# Reading a nanobody interface with a DUF2384 protein

The target is a DUF2384 domain-containing protein from Spirosomataceae: MTTQIIDVLGGQKAFKQPVDSFLSFIEITEKGFPIAVAQRVQKQLELSNKLFSQIMNLSESTFQRRIKNQSTLSAGESEKVVDLSRIIAKGLDVFENESDFRTWLNSPVLALGNKKPIDLLSYSIGREEIMNVLFRIEHGIFS

The starting binder is a 113-residue nanobody (VHH): QVQLQESGGGLVQPGGSLRLSCAASGTTFRLFIMGWYRQAPGKERELVASIKRSGKTKYAESVEGRFTISRDNVKNTLYLQMNSLKPEDTAMYYCRDIATESWGQGTQVTVSS

The two are predicted to dock like this:
């Protein structure tokens, strides 16, 4: 899981220090990720600036200013990016390809009250429940 | 959201065959992972077979070699060909969109002399 998360974030070269253990991953998360890491995750999920800003709990203007200035994310913002990268990593395990996973993110899911997973990404509980659904899909095929 | 409707159940003698169909409707879905489940009286609902959009399949050990799951991605229809039926296969059979966790209404299969 940690290696898959790092790959989603852009690989080892996306960070200025080695990220080779859960402790080093916690350390870099606390220092804050480069904004480019967040942009990579945003692009992979095909999220608008508006929706991604909502997920990050930022105004859209603040997010755009962070991009212009090449700012470092806060620890809290970096943890949300980690949550999104965990969801991407598991989604790519469950679905046959990235396109199918993204289409699923935009599809109503009964276990989520017929809401689209993409609309629940702004909430910590929502991200947790999306992960639970992905695990159930994986195990429900043959557990 | 997807709507699922099963058909093709019925009464059949041991050794016989049935073909179940499941029509999927809904304007927004590509049916990424589909499956057939069954529930015998007094038992838990169990997975019989699953199929991904690519056609990759998996089967429960109890039905492997006798049952074949297939799908028509143009018609959005899922099939279960059931051969060499046994009394133990008697159950309500359900179609499921596994990726959205949606269920059909079920179709009864009864294998009896």
């Amino acid at each position: 899981m940690t290696t898959q998360i790092i790959d989603v974030l852009g690989g080892q070269k996306a960070f200025k220090q080695p990220v080779d253990s859960f402790l080093s991953f916690i350390e870099i998360t606390e220092k804050g990720f480069p904004i480019a890491v967040a942009q990579r995750v945003q692009k992979q999920l095909e999220l608008s600036n508006k929706l991604f800003s909502q997920i990050m709990n930022l105004s859209e203007s603040t997010f755009q200013r962070r991009i212009k200035n090449q700012s470092t994310l806060s620890a809290g913002e970096s943890e949300k990016v980690v949550d999104l990268s965990r969801i991407i990593a598991k989604g790519l395990d469950v679905f046959e390809n990235e396109s199918d996973f993204r289409t699923w993110l935009n599809s109503p899911v009964l276990a989520l009250g017929n809401k689209k997973p993409i609309d629940l990404l702004s909430y910590s509980i929502g991200r947790e429940e999306i992960m639970n659904v992905l695990f159930r899909i994986e195990h429900g095929i043959f557990s | 959201q997807v709507q699922l409707q099963e058909s093709g159940g019925g009464l059949v003698q041991p050794g016989g065959s049935l073909r179940l169909s499941c029509a999927a409707s809904g304007t927004t879905f590509r049916l990424f992972i589909m499956g057939w489940y069954r529930q015998a009286p007094g038992k838990e609902r169990e997975l019989v077979a699953s199929i991904k959009r690519s056609g990759k399949t998996k089967y429960a050990e109890s039905v492997e070699g006798r049952f074949t799951i297939s799908r028509d991605n143009v018609k959005n229809t899922l099939y279960l060909q059931m051969n060499s039926l046994k009394p133990e296969d008697t159950a309500m059979y359900y179609c499921r969109d596994i990726a959205t966790e949606s269920w059909g209404q079920g179709t009864q299969v009864t294998v009896s002399s």

Numbering runs sequentially along each chain, without an antibody scheme. Every structure and binding effect here is computed, not measured.

On the target, the site includes a helical patch around Phe95, Asp100, Thr103 and Trp104, a loop from Ser107 to Leu110, and a largely hydrophobic stretch from Ile137 to Phe142. The binder's CDR1 sits on the helical patch, CDR2 meets target Glu96, CDR3 reaches the loop, and framework residues cover the hydrophobic stretch. Each variant is built on the current lead, initially the starting design.

## Around the helical patch

In this binder, S50D with A99Y is predicted to reduce binding. Binder Ser50 only grazes target Ile141, while binder Ala99 rests on target Phe95 and hydrogen-bonds through its backbone to Trp104. The variant has no reliable pose. A charge beside a hydrophobic residue or a bulky ring in a tight space could be responsible, and neither substitution is kept.

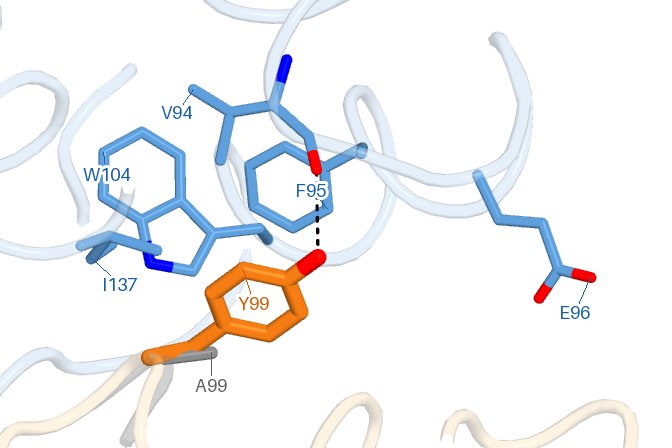
A99Y near target Phe95, Trp104 and Ile137, with the old side chain gray, the new one orange and target residues blue. Each close-up shows one of several predicted models, with close polar atoms joined by dashes; only those that persist from model to model count as bonds in the text.

Against the current lead, K52H is predicted to make a poorer binder. Lys52 in CDR2 lies against target Glu96, and the variant cannot be placed with confidence. Histidine is shorter and mostly neutral, so it may suit that acidic neighbor less well.

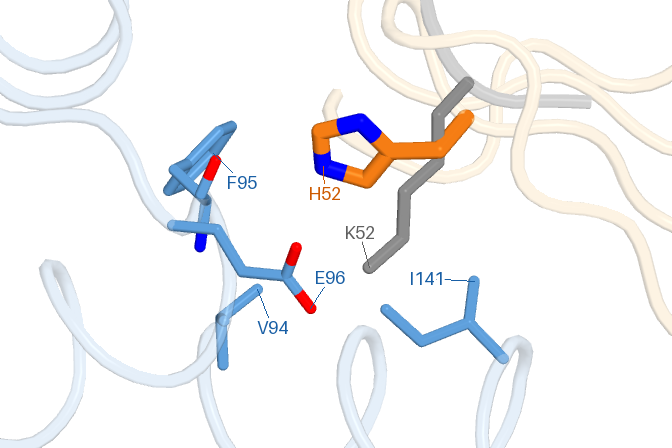
K52H beside target Val94, Phe95 and Glu96.

Given F32R, the model expects greatly diminished binding. Phe32 in CDR1 nestles among target Phe95, Asp100, Thr103 and Trp104. No dependable pose emerges with arginine, but burying a charge among those rings plausibly costs more than the nearby aspartate can repay.

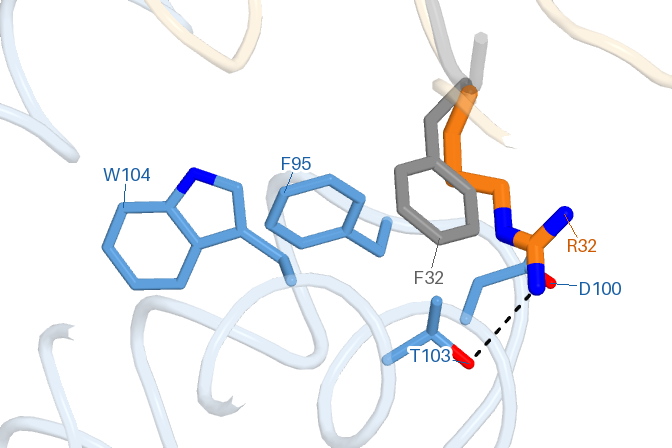
F32R among target Phe95, Asp100, Thr103 and Trp104.

## The hydrophobic stretch and the rim

Carrying K58Q, the binder is expected to bind much like the current lead, which stays in place. Both lysine and glutamine lean on target Phe142, suggesting that this CDR2 contact needs no positive charge.

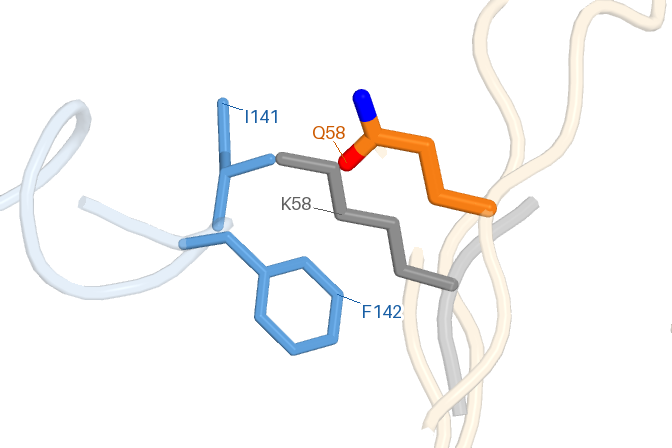
K58Q next to target Ile141 and Phe142.

The Y59M variant is about level with the current lead in predicted binding and is not kept. Neither side chain at this CDR2 position makes lasting contact with the target.

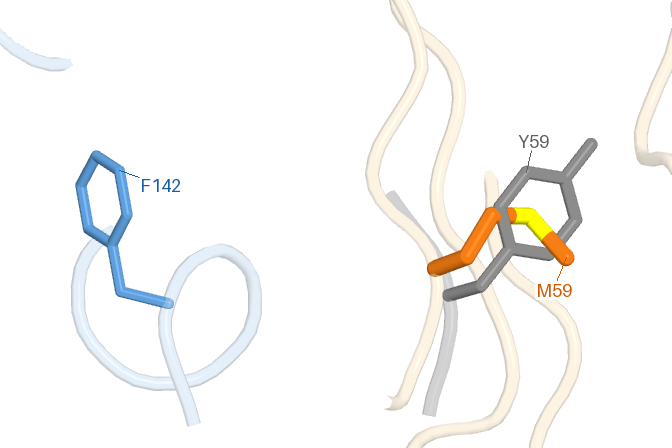
Y59M shown with target Phe142.

In this binder, F29I with S102D leaves computed binding essentially unchanged. Neither position engages the target steadily, before or after. Binder Leu47 loses contact with target Ile141, and binder Arg53 loses its backbone hydrogen bond to target Glu96, with little net effect. The pair is not retained.

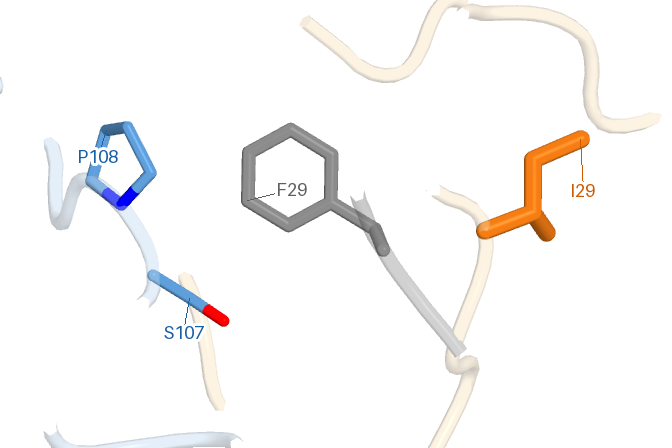
F29I near target Ser107 and Pro108.

Against the current lead, I33V with S50V is predicted to give a weaker binder. Binder Ile33 presses on target Ile141, which binder Ser50 just brushes. Shortening the first side chain might loosen packing, and branching the second might crowd it, but without a trustworthy pose the cause stays open.

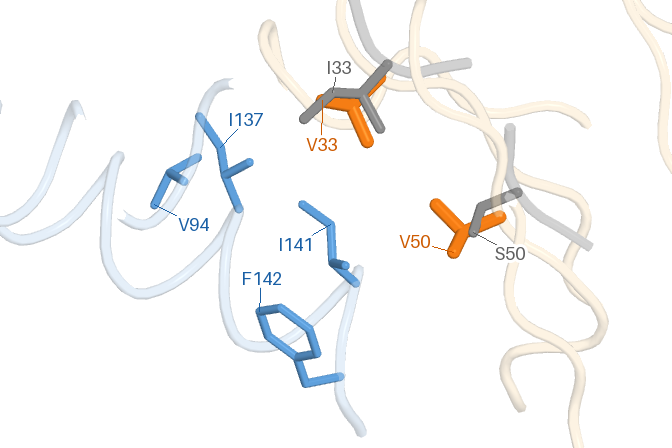
I33V and S50V with target Val94, Ile137, Ile141 and Phe142.

With S50L and Y59F, the model expects diminished binding. Binder Ser50 originally skims target Ile141, binder Tyr59 has no stable partner, and the variant's placement is uncertain. Since position 59 tolerates methionine, suspicion falls on Leu50, although position 50 is never changed alone. The starting design remains the current lead.

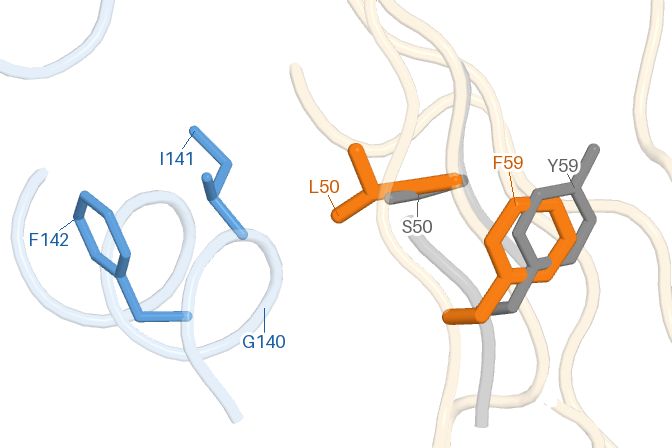
S50L and Y59F near target Gly140, Ile141 and Phe142.

## CDR3 and the target loop

Carrying K56T and T100R, the binder is predicted to bind better, and this variant becomes the current lead. Binder position 56 has no steady contact on either side of this change. Binder Arg100 preserves threonine's backbone-to-backbone hydrogen bond with target Leu110 and adds a hydrogen bond to target Ser107.

Elsewhere, binder Arg30 gains a hydrogen bond to target Ser99 and a salt bridge with target Asp100. The longer polar reach of Arg100 is a plausible explanation, but the two substitutions are not tested separately.

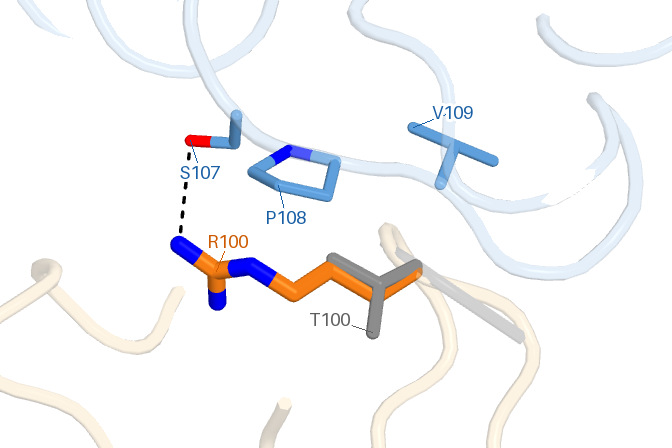
T100R alongside target Ser107, Pro108 and Val109.

The E101G variant is modelled as a far stronger binder and takes over as the current lead. Binder Glu101 forms a salt bridge with target Arg136, whereas glycine scarcely reaches target Leu110. The pose shifts, bringing binder Tyr37, Arg45 and Arg96 onto target Phe142. In exchange, binder Gln1 and Ile33 stop packing against target Asn114 and Ile141 respectively, and binder Arg53 loses its backbone bond to target Glu96.

Glycine's small size or flexibility may let the nanobody settle into a better position. An exposed salt bridge can be worth less than good packing around an aromatic ring.

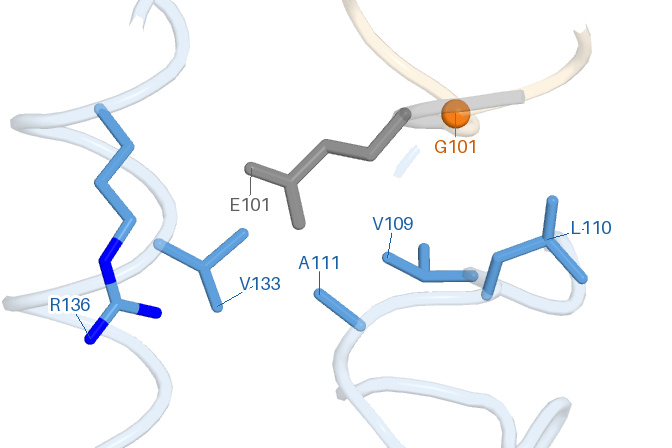
E101G near target Leu110, Val133 and Arg136.

## The acidic edge and the aromatic pocket

In this binder, R53Y reduces predicted binding. Arg53 in CDR2 forms a salt bridge with target Asp100, while tyrosine finds no lasting partner. The hydrogen bonds from binder Arg30 to target Ser99 and from binder Arg100 to target Ser107 also disappear. Binder Lys52 gains a bond to the target's Val94 backbone and a salt bridge with Glu96, apparently too little to compensate.

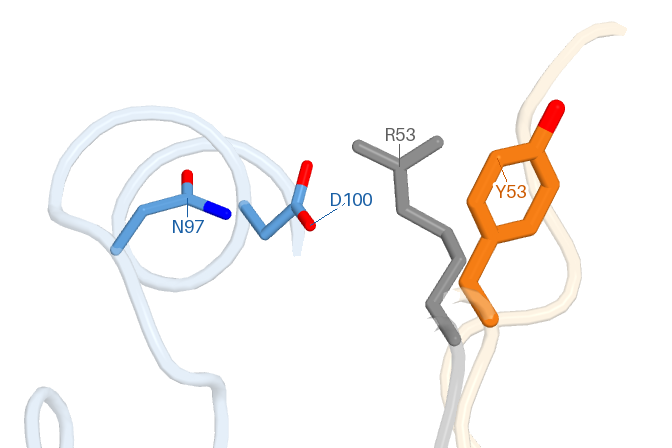
R53Y beside target Asn97 and Asp100.

Against the current lead, F32L is predicted to yield a better binder, and it is carried forward. Leucine touches the same target residues as phenylalanine: Phe95, Asp100, Thr103 and Trp104. Binder Gln1 now also meets target Leu110, and binder Phe29 meets target Asn106 and Ser107. A smaller hydrophobic side chain may fill the pocket while letting its neighbors approach.

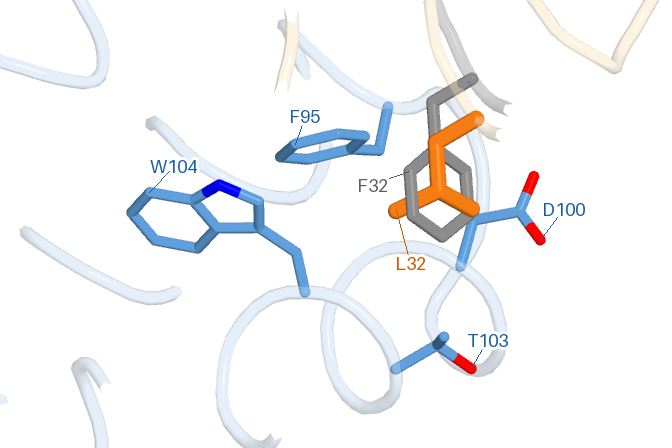
F32L among target Phe95, Asp100, Thr103 and Trp104.

Given A99V, the model expects sharply diminished binding. Valine contacts target Phe95, Trp104 and Ile137, but alanine's backbone hydrogen bond to Trp104 is gone. Binder Gln1 also lets go of target Pro108, Leu110 and Asn114. New contacts from binder Lys52 to target Asp93 and from binder Thr56 to target Glu96 do not make up for this. The added bulk probably displaces the CDR3 backbone, which would also fit the earlier variant containing A99Y.

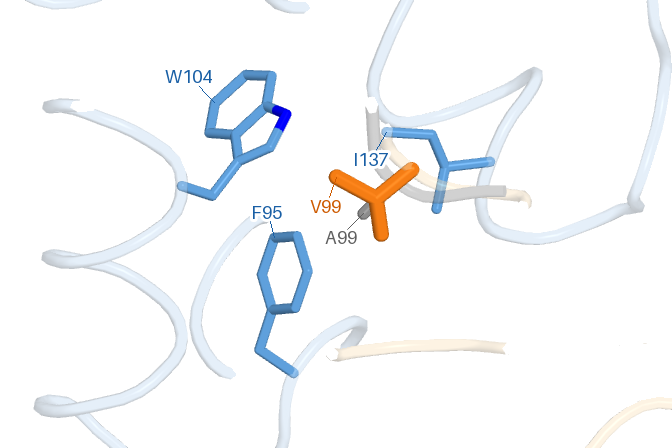
A99V against target Phe95, Trp104 and Ile137.

Carrying L32W, the binder is expected to bind worse than the current lead. Tryptophan keeps leucine's partners in the pocket, yet binder Gln1 loses its hold on target Pro108, Leu110 and Asn114. The large ring may prop that side of the interface open.

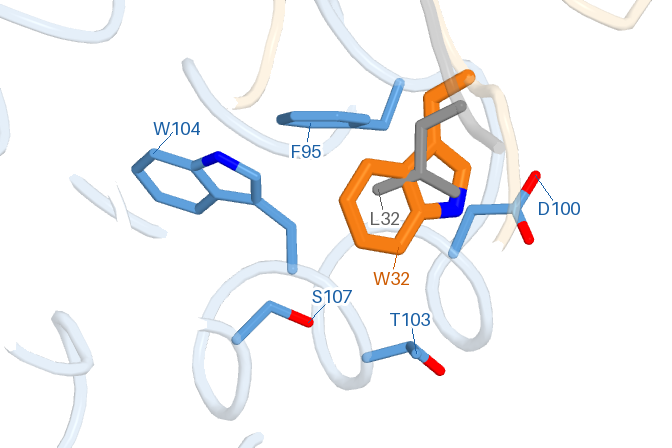
L32W with target Phe95, Asp100, Thr103, Trp104 and Ser107.

The L32H variant is predicted to be a much weaker binder than the current lead. Histidine retains target Phe95, Asp100 and Thr103 but loses Trp104. Binder Gln1 separates from target Pro108 and Leu110, as does binder Phe29 from target Asn106. Together with F32R, this suggests that the pocket tolerates polar side chains poorly.

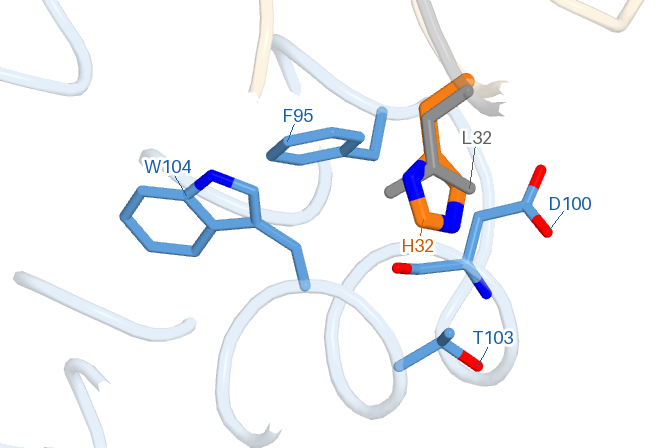
L32H among target Phe95, Asp100, Thr103 and Trp104.

## The base of CDR3

In this binder, R96W lowers computed binding. Both side chains lie against target Phe142, but with tryptophan, binder Gln1 loses its contacts with target Pro108 and Leu110. The local contacts do not explain the result, though a rigid ring might tilt the binder.

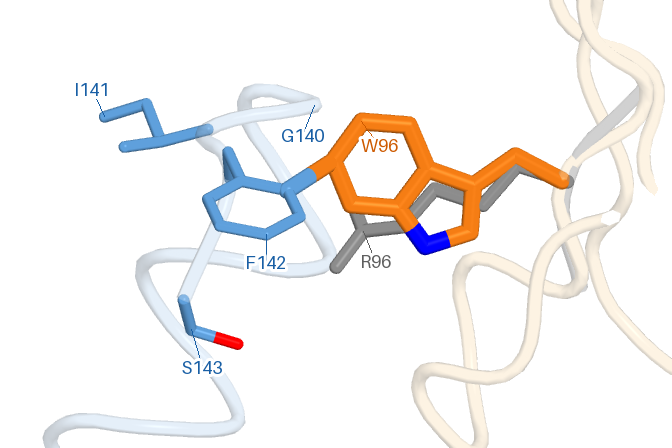
R96W near target Gly140, Ile141, Phe142 and Ser143.

## The whole interface

The best design overall carries F32L, K56T, T100R and E101G, and its predicted binding is far better than that of the start. Its sequence is: QVQLQESGGGLVQPGGSLRLSCAASGTTFRLLIMGWYRQAPGKERELVASIKRSGTTKYAESVEGRFTISRDNVKNTLYLQMNSLKPEDTAMYYCRDIARGSWGQGTQVTVSS

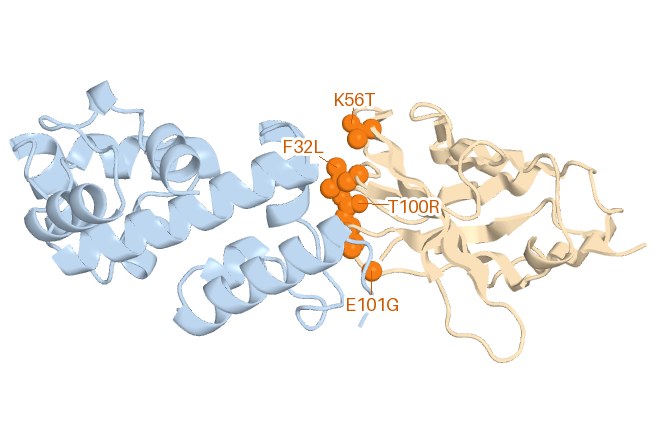
The final complex, with the target pale blue, the binder pale orange and the side chains that differ from the start as orange spheres.

In this confidently modelled interface, the predictions favor a compact fit against target Phe95 and Trp104. That means a medium-sized hydrophobic leucine at binder position 32 and a small alanine at 99, with its backbone hydrogen bond intact. They also favor glycine at binder position 101, in a pose where binder Tyr37, Arg45, Arg96 and Trp103 surround target Phe142.

Around that core, the favored design uses basic and polar side chains. Binder Arg30 and Arg53 pair with target Asp100, and binder Lys52, Ser54 and Thr56 engage target Glu96. Binder Gln1, Phe29 and Arg100 hold the target loop. Binder positions 58 and 59 appear tolerant of the single substitutions tried.

The predictions argue against polar or oversized residues at binder position 32, extra bulk at 99, and aromatic replacements for the basic residues at 52, 53 and 96. Less certainly, they favor leaving binder Ser50 alone.